# Tuning an antibody against Hsp15, one trial at a time

The starting design is an antibody Fv aimed at heat shock protein Hsp15 from Alphaproteobacteria. Every structure and binding effect here is computed and would need confirming by experiment.

Target: MDKWLWQARFFKTRSLAARQVSAGHVRVNATKITKASTQISPGDVLTFPQGNTIRVVKIDALAKRRGPAPEAQTLYIDMTPEAAPQSPRVGPRPTKKDRRDLDAFRED

Starting design: VH: QVQLQQSGAEVMKPGASVKISCKGTGYDFLANFIEWVKQRPGHGLERIGEIMPLLGMTNYNEKFRGKATFTADKSSKTAYMQLSSLTSEDSAVYYCARIDNQEGGLAYWGQGTSVTVSS VL: DVLMTQTPLSLPVSLGDQASISCRSSQSSQDDDGINFLEWYLQKPGQSPKLLIYKASNRASGVPDRFSGSGSGTDFTLKISRVEAEDLGVYYCFQKLESVDTFGGGTKLEIK

Co-folded model of the target and the binder:
Amino acid sequence: MDKWLWQARFFKTRSLAARQVSAGHVRVNATKITKASTQISPGDVLTFPQGNTIRVVKIDALAKRRGPAPEAQTLYIDMTPEAAPQSPRVGPRPTKKDRRDLDAFRED
Amino acid sequence: QVQLQQSGAEVMKPGASVKISCKGTGYDFLANFIEWVKQRPGHGLERIGEIMPLLGMTNYNEKFRGKATFTADKSSKTAYMQLSSLTSEDSAVYYCARIDNQEGGLAYWGQGTSVTVSS
Amino acid sequence: DVLMTQTPLSLPVSLGDQASISCRSSQSSQDDDGINFLEWYLQKPGQSPKLLIYKASNRASGVPDRFSGSGSGTDFTLKISRVEAEDLGVYYCFQKLESVDTFGGGTKLEIK
Repeated sequence: MDKWLWQARFFKTRSLAARQVSAGHVRVNATKITKASTQISPGDVLTFPQGNTIRVVKIDALAKRRGPAPEAQTLYIDMTPEAAPQSPRVGPRPTKKDRRDLDAFRED
Repeated sequence: QVQLQQSGAEVMKPGASVKISCKGTGYDFLANFIEWVKQRPGHGLERIGEIMPLLGMTNYNEKFRGKATFTADKSSKTAYMQLSSLTSEDSAVYYCARIDNQEGGLAYWGQGTSVTVSS
Repeated sequence: DVLMTQTPLSLPVSLGDQASISCRSSQSSQDDDGINFLEWYLQKPGQSPKLLIYKASNRASGVPDRFSGSGSGTDFTLKISRVEAEDLGVYYCFQKLESVDTFGGGTKLEIK
């Protein structure tokens, strides 16, 4: 779980991803999980907060490495609904904006 | 402001079904789980389960599986709980609630819906 | 199945007293990283429950510092350093670990 969240670039570091999971912020499908090592598979839906929004992503593939943002975006389908006004979207869903929001959330 | 507005009190006959609504405003309704909680006089609070409106994903307390059914209407931003085969043990106040994503606790509650099952 | 036991069931106090409410879980509320998924709620007469404490010891936004939570694993305590009239009502503990989210039976804080 934590490794995939890091490889998909939802968190800056793997230890940040692990802390988000152990803090009880991540759900697999409908189930809140707290073990950062929880196994996940393609087809699972992850739900987790990012700044003032809730991310909803469907796992498309498991990663072999932490690649650049375009490669990371191929790992999932972003199902996050369009929320109340926030930073403008510029091309493919969640890139540098997601990183800044996650970092701000964790530093809080 | 996050607000959860519930439907009004219901008086029902045994064996009937009732549907309680919870309209969520001031937040991203689709991606946030709605919790349902029962309060019977003398029994305190009991978690029934939850629904994520976007995908209709649900998590039920096994005690309520088959008794409660959750649905949501995305366009009206309203979650529903249907209670089937009503008995006097279903007479209670029912709350909807939502977690605060920073704190993780149920920080936002509806006003409650009273259901009375009378013979 | 998790059994949540609160003591006492009723706690009569005078205004200004310290109050202490216990919550015991039949299973640990602590995850592998030592985080305790235990919450405290206050329900005042005629009102919806209000979150006071999350993760055993953290006060929710807007909760006065006279409220404090402590404990770990299976045994938890809510303390009120100086009871005020607005603190009267029923207090519930709530365990949220995995799919066994369970409320305690409640403790009524009332005037002597």

HC and LC mark the antibody's heavy and light chains, each numbered sequentially. The HC rests mostly nonpolar side chains on the target's V45, I54, V56, M79 and P81, while HC E50 forms a salt bridge with target R27. The LC sits against the target's S22, A23, G24, K32 and T34.

## Trial 1: LC I35H+F37T+L97N

LC I35 touches the target's S22, F37 covers its A23, G24 and T34, and L97 just grazes its T34. The binder bearing I35H+F37T+L97N is predicted to fall far short of the starting design.

No reliable pose emerges. Trading nonpolar side chains for polar ones may strip away packing, but the mutations cannot be judged separately.

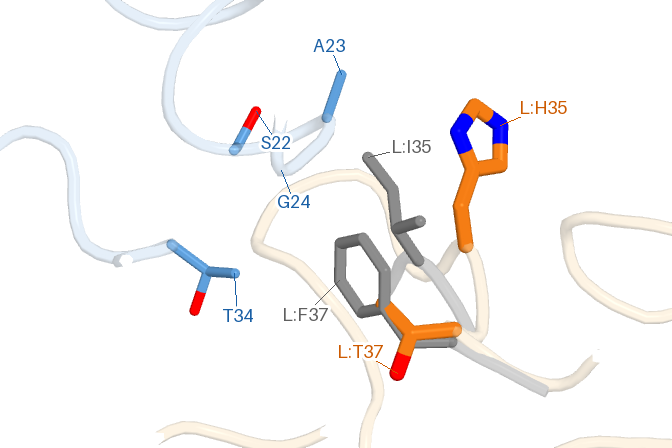
LC I35H and F37T overlaid on the earlier pose near target S22, A23, G24 and T34, with old side chains gray, new ones orange and target residues blue. These views use one predicted model apiece and draw its polar contacts as dashes; the text follows the consensus of the predictions, so the two can differ.

## Trial 2: HC L55I

HC L55, in CDR-H2, lies against the target's V45 and M79. L55I makes predicted binding much weaker.

The complex cannot be placed with confidence. Isoleucine is just as greasy as leucine but branches nearer the backbone, so shape probably matters here.

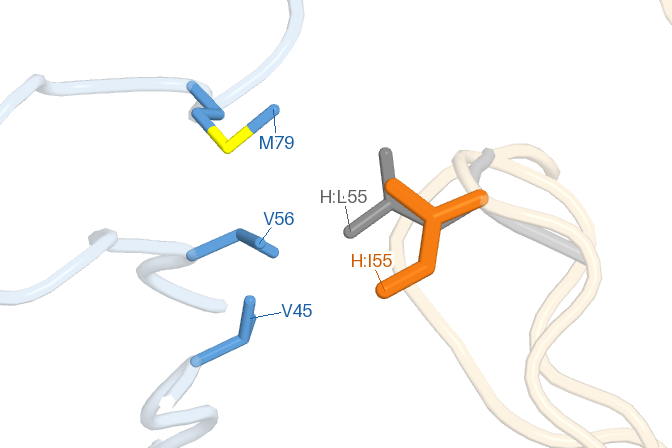
HC L55I overlaid on the earlier pose, beside target V45, V56 and M79.

## Trial 3: HC L54R

Next door, HC L54 contacts the target's V56 and P81. With L54R, the binder is expected to hold the target far more loosely.

Its position on the target becomes uncertain. A long, charged arginine is plausibly a poor partner for these nonpolar residues.

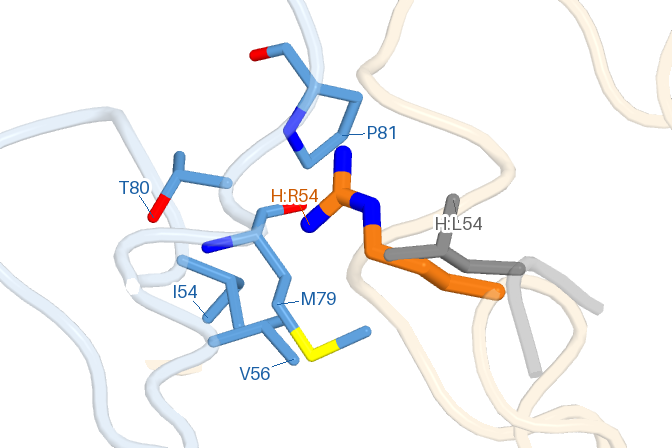
HC L54R overlaid on the earlier pose, near target V56, M79 and P81.

## Trial 4: HC N101V

HC N101, in CDR-H3, rests on the target's I54. According to the prediction, N101V leaves the binder about as good at holding the target.

Valine keeps I54 and adds target P49, while HC L54 picks up target M79. These contacts bring no clear gain, perhaps because valine is short, and the mutation is not kept.

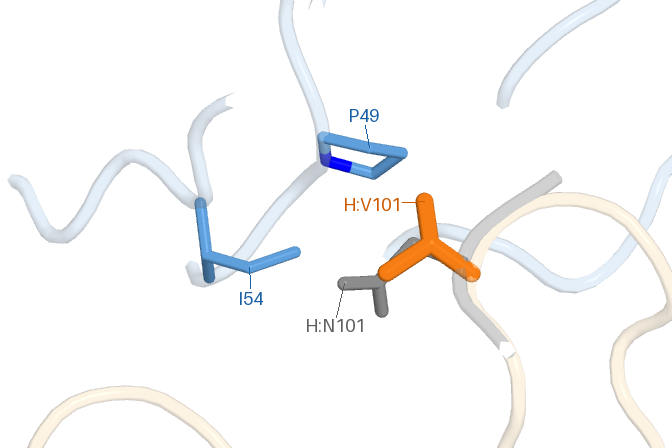
HC N101V beside target P49 and I54.

## Trial 5: HC A31I

HC A31, in CDR-H1, sits against the target's I54 and P81. Under A31I, the modelled interaction is strongly disfavoured.

No dependable pose is found. A space that suits alanine's methyl group may be too tight for isoleucine.

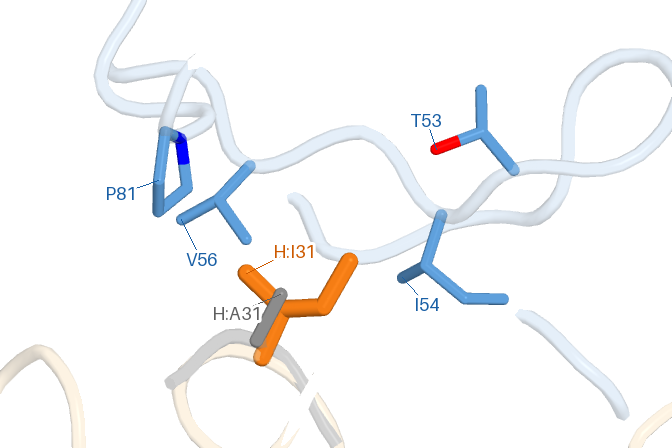
HC A31I among target T53, I54, V56 and P81.

## Trial 6: HC F33L

The ring of HC F33 lies on the target's R27 and A30. The F33L variant is predicted to bind far more weakly than the running best.

The docking is left unresolved. Leucine stays hydrophobic but lacks the flat aromatic face that probably suits the arginine.

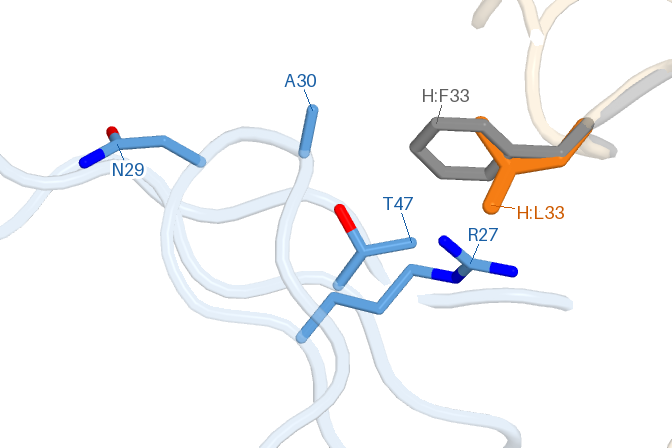
HC F33L overlaid on the earlier pose, near target R27, A30 and T47.

## Trial 7: LC F37W

LC F37, in CDR-L1, covers the target's A23, G24 and T34. The binder bearing F37W badly underperforms the running best in the prediction.

No convincing arrangement appears. Tryptophan is still aromatic, but may be too broad to fit so close to the target's backbone.

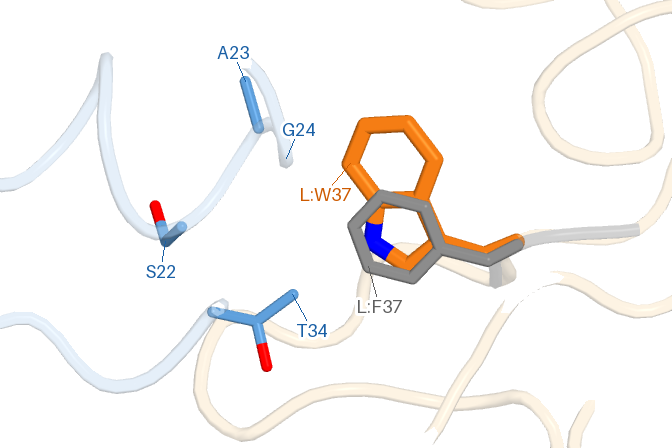
LC F37W overlaid on the earlier pose, by target S22, A23, G24 and T34.

## Trial 8: LC I35N

LC I35 leans on the target's S22. On its own, I35N makes computed binding much weaker.

The pose is unreliable. Although asparagine could hydrogen bond to serine, nonpolar bulk seems more useful here, which also fits the histidine variant in trial 1.

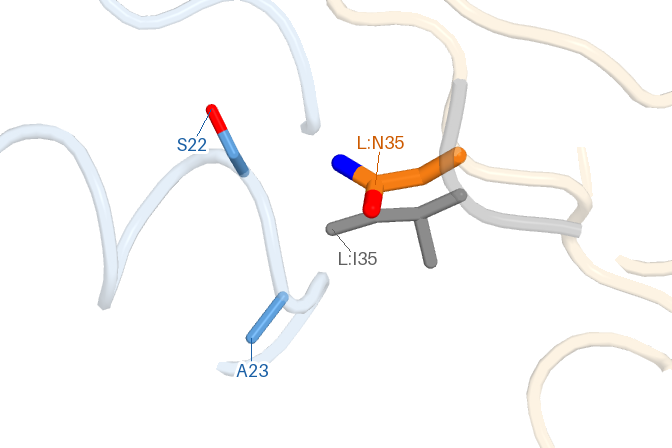
LC I35N next to target S22 and A23.

## Trial 9: HC L54Y

This trial returns to HC L54 and its contacts with the target's V56 and P81. Once L54Y is in place, the binder is predicted to grip far more loosely.

The complex has no trustworthy pose. Tyrosine and arginine are both larger and more polar than leucine, suggesting that this spot prefers a compact hydrocarbon.

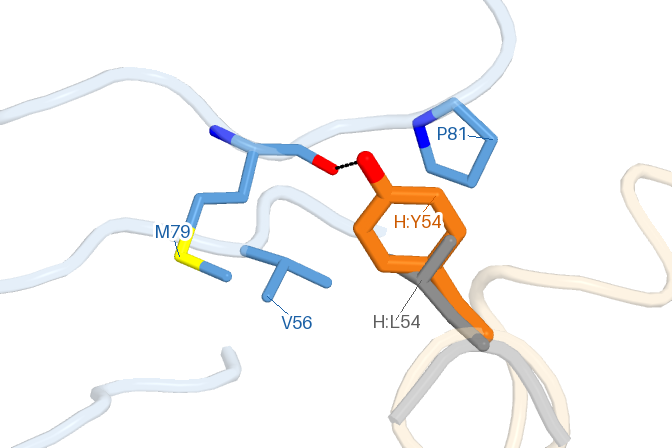
HC L54Y near target V56, M79 and P81.

## Trial 10: HC L30F

HC L30, in CDR-H1, touches the target's P81. According to the prediction, L30F makes the binder much worse at holding the target.

Its placement is uncertain. Aromatic rings often stack well on proline, so the original contact does not explain the loss, though crowding is possible.

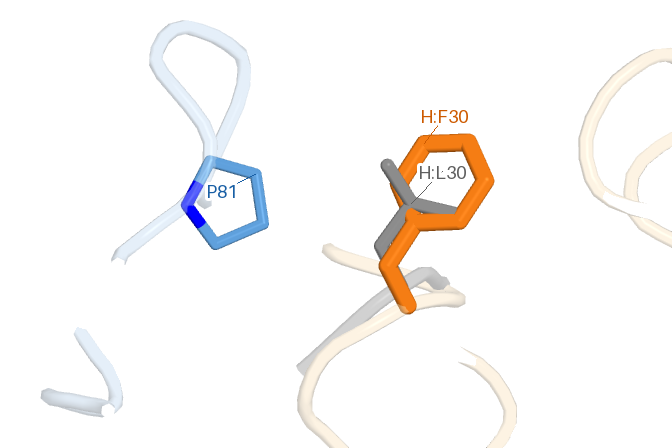
HC L30F beside target P81.

## Trial 11: HC M52R

HC M52, in CDR-H2, presses on the target's V56. Under M52R, interaction with the target is expected to be heavily disfavoured.

No clear binding mode results. Arginine would bring a positive charge to a nonpolar contact near the target's own R27, and both features are probably costly.

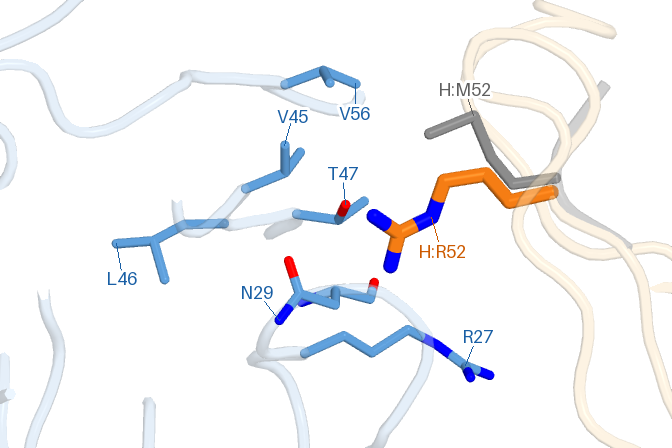
HC M52R overlaid on the earlier pose, near target R27, V45, T47 and V56.

## Trial 12: HC Q102W

HC Q102, in CDR-H3, only brushes the target's H25 and G51. The Q102W variant is predicted to bind more strongly than the running best.

The tryptophan packs against target P49 and R89, and its backbone hydrogen bonds to target H25, although LC K96 loses its backbone hydrogen bond to target K32. The large ring likely fills space that glutamine left unused. Q102W is carried forward.

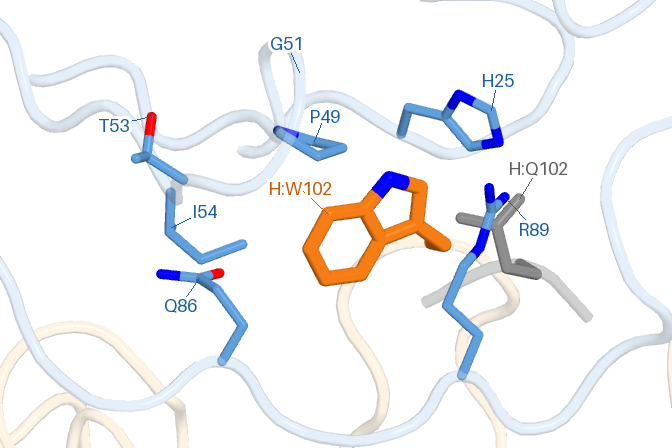
HC Q102W with target H25, P49, G51 and R89.

## Trial 13: LC K55E

LC K55, in CDR-L2, hydrogen bonds to the backbone of the target's A23. The binder bearing K55E is computed to do far worse than the running best.

A settled pose is lacking. Lysine can donate a hydrogen bond to a backbone carbonyl and glutamate cannot, which may explain the drop.

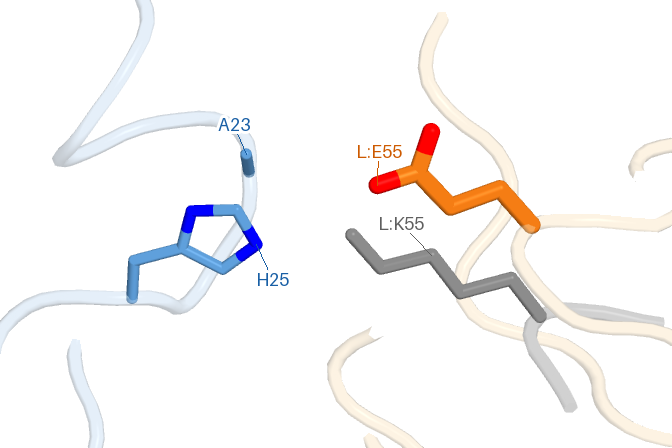
LC K55E near target A23 and H25.

## Trial 14: HC N101M

HC N101 still rests on the target's I54, now with W102 as its neighbour. N101M makes predicted binding stronger.

Methionine reaches across target R27, T47, P49 and I54. HC W102 gains packing on target N52 and a hydrogen bond to the backbone of target G51. LC K96 recovers its bond to target K32, while LC E98 loses contact with target I33.

Methionine's length and flexibility probably let it fill more space than valine did, though valine was tried without W102. N101M joins the running best.

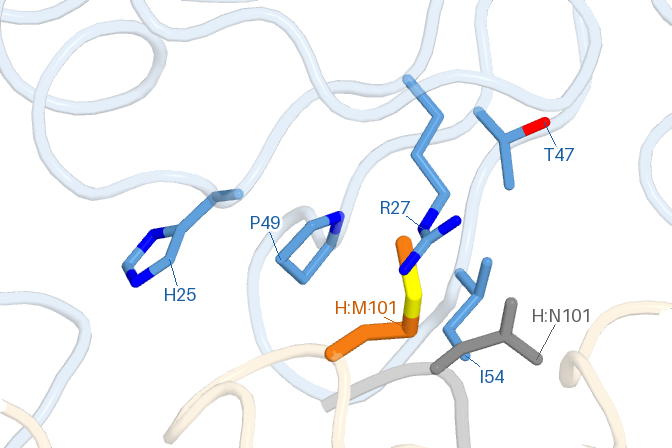
HC N101M among target R27, T47, P49 and I54.

## Trial 15: HC F33Q+M101I + LC K55F

HC F33 contacts the target's R27, A30 and T47, HC M101 spans its R27, T47, P49 and I54, and LC K55 bonds to its A23 backbone. With all three mutations, the binder is expected to bind far more loosely.

No firm pose is obtained. The variant gives up an aromatic ring, a long flexible side chain and a hydrogen bond donor at once, so no single mutation can be blamed.

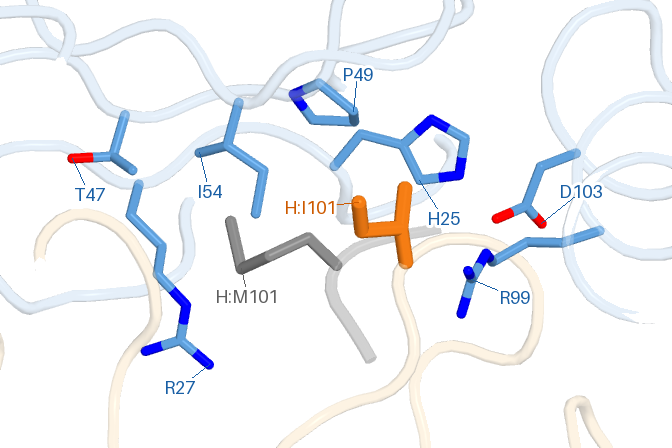
HC M101I overlaid on the earlier pose, near target R27, T47, P49 and I54.

## Trial 16: LC D31N+V100P+D101Y

LC D31, in CDR-L1, lightly touches the target's S22 and T34, while V100 and D101, in CDR-L3, make no lasting target contact. According to the prediction, D31N+V100P+D101Y makes the binder better at holding the target.

The pose shifts. LC N31 hydrogen bonds to both the backbone and side chain of target S22, LC Y101 grazes target K32, and LC P100 has no stable contact. LC I35 now packs on target S22, and LC K55 gains a hydrogen bond to target H25.

Asparagine can donate hydrogen bonds where aspartate only accepts, which may help, but the credit belongs to the set. All three mutations are kept.

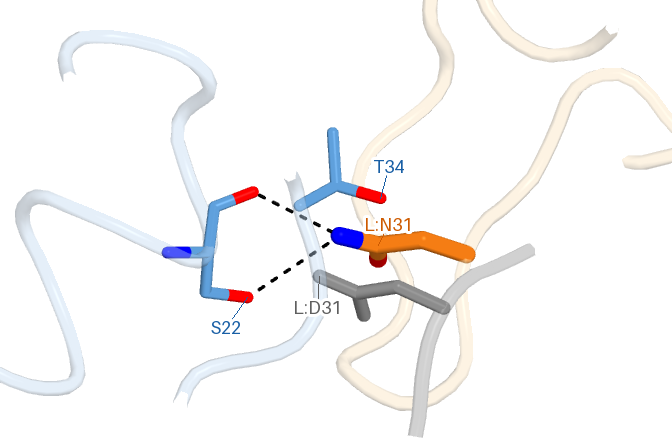
LC D31N beside target S22 and T34.

## Trial 17: HC D100N

HC D100, in CDR-H3, has no persistent contact with the target. Under D100N, the modelled interaction is essentially unaffected.

Asparagine makes none either, so this charge seems to matter little. The running best stays.

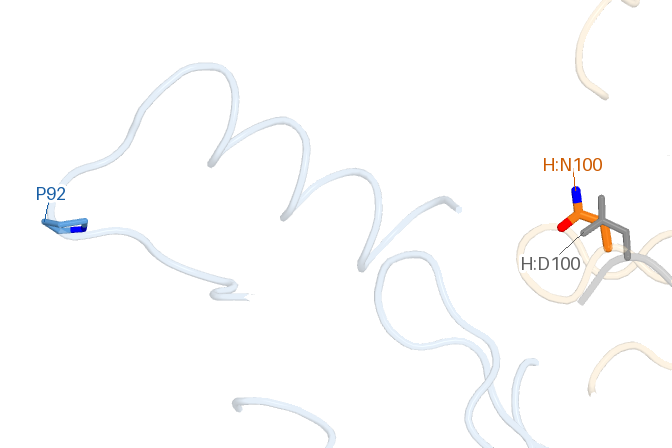
HC D100N with target P92.

## Trial 18: LC E98H

LC E98, in CDR-L3, has no steady partner on the target at this stage. The E98H variant is predicted to bind about on par with the running best.

Histidine also finds no partner, which likely explains the indifference. It is not kept.

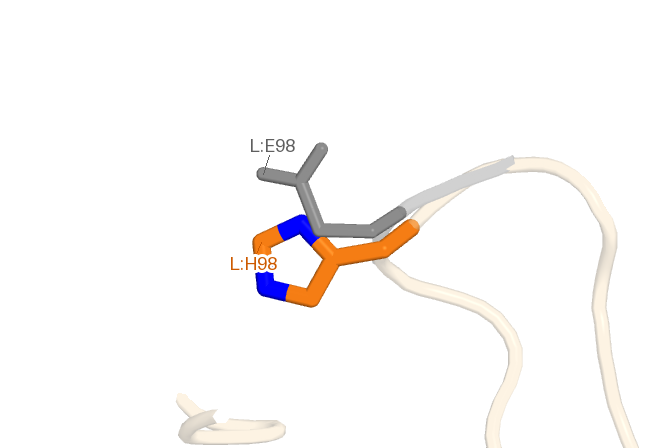
LC E98H, with no target residue close enough to draw.

## The final design

The best design comes from trial 16 and carries HC N101M+Q102W and LC D31N+V100P+D101Y. It has a confidently modelled interface and is predicted to bind far better than the start.

Final design: VH: QVQLQQSGAEVMKPGASVKISCKGTGYDFLANFIEWVKQRPGHGLERIGEIMPLLGMTNYNEKFRGKATFTADKSSKTAYMQLSSLTSEDSAVYYCARIDMWEGGLAYWGQGTSVTVSS VL: DVLMTQTPLSLPVSLGDQASISCRSSQSSQNDDGINFLEWYLQKPGQSPKLLIYKASNRASGVPDRFSGSGSGTDFTLKISRVEAEDLGVYYCFQKLESPYTFGGGTKLEIK

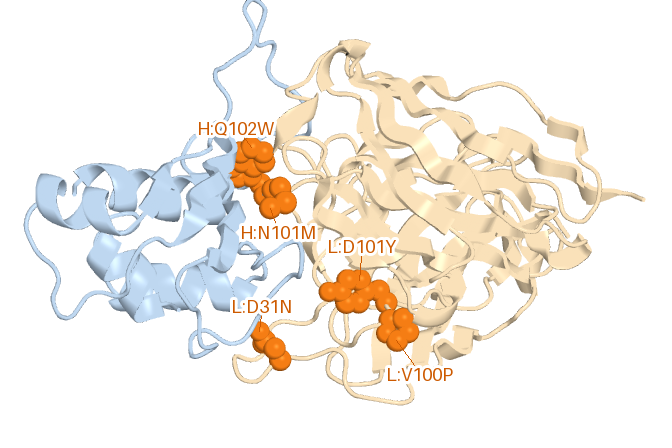
The final complex, with the target pale blue, the binder pale orange and the mutated side chains as orange spheres.

## What Hsp15 wants from a binder

The predictions favour closely fitted nonpolar side chains on the target's V45, I54, V56, M79 and P81: leucine at HC 30, 54 and 55, alanine at HC 31 and methionine at HC 52. Target R27 is met by the ring of HC F33 and by the HC E50 salt bridge, which was never varied.

The room to grow lies around target P49, where the predictions prefer a long, flexible methionine at HC 101 and a broad tryptophan at HC 102.

Along target S22 to H25, they favour packing from LC I35 and F37 and hydrogen bonding from LC K55. LC N31 adds bonds there, though it was only tried alongside LC P100 and Y101.

They argue against arginine on the nonpolar patch, a polar residue at LC 35, charge reversal at LC 55, and extra bulk or altered shape at the fitted CDR-H1, CDR-H2 and LC 37 contacts. Removing charge at HC 100 or LC 98, which lack steady contacts, makes little predicted difference.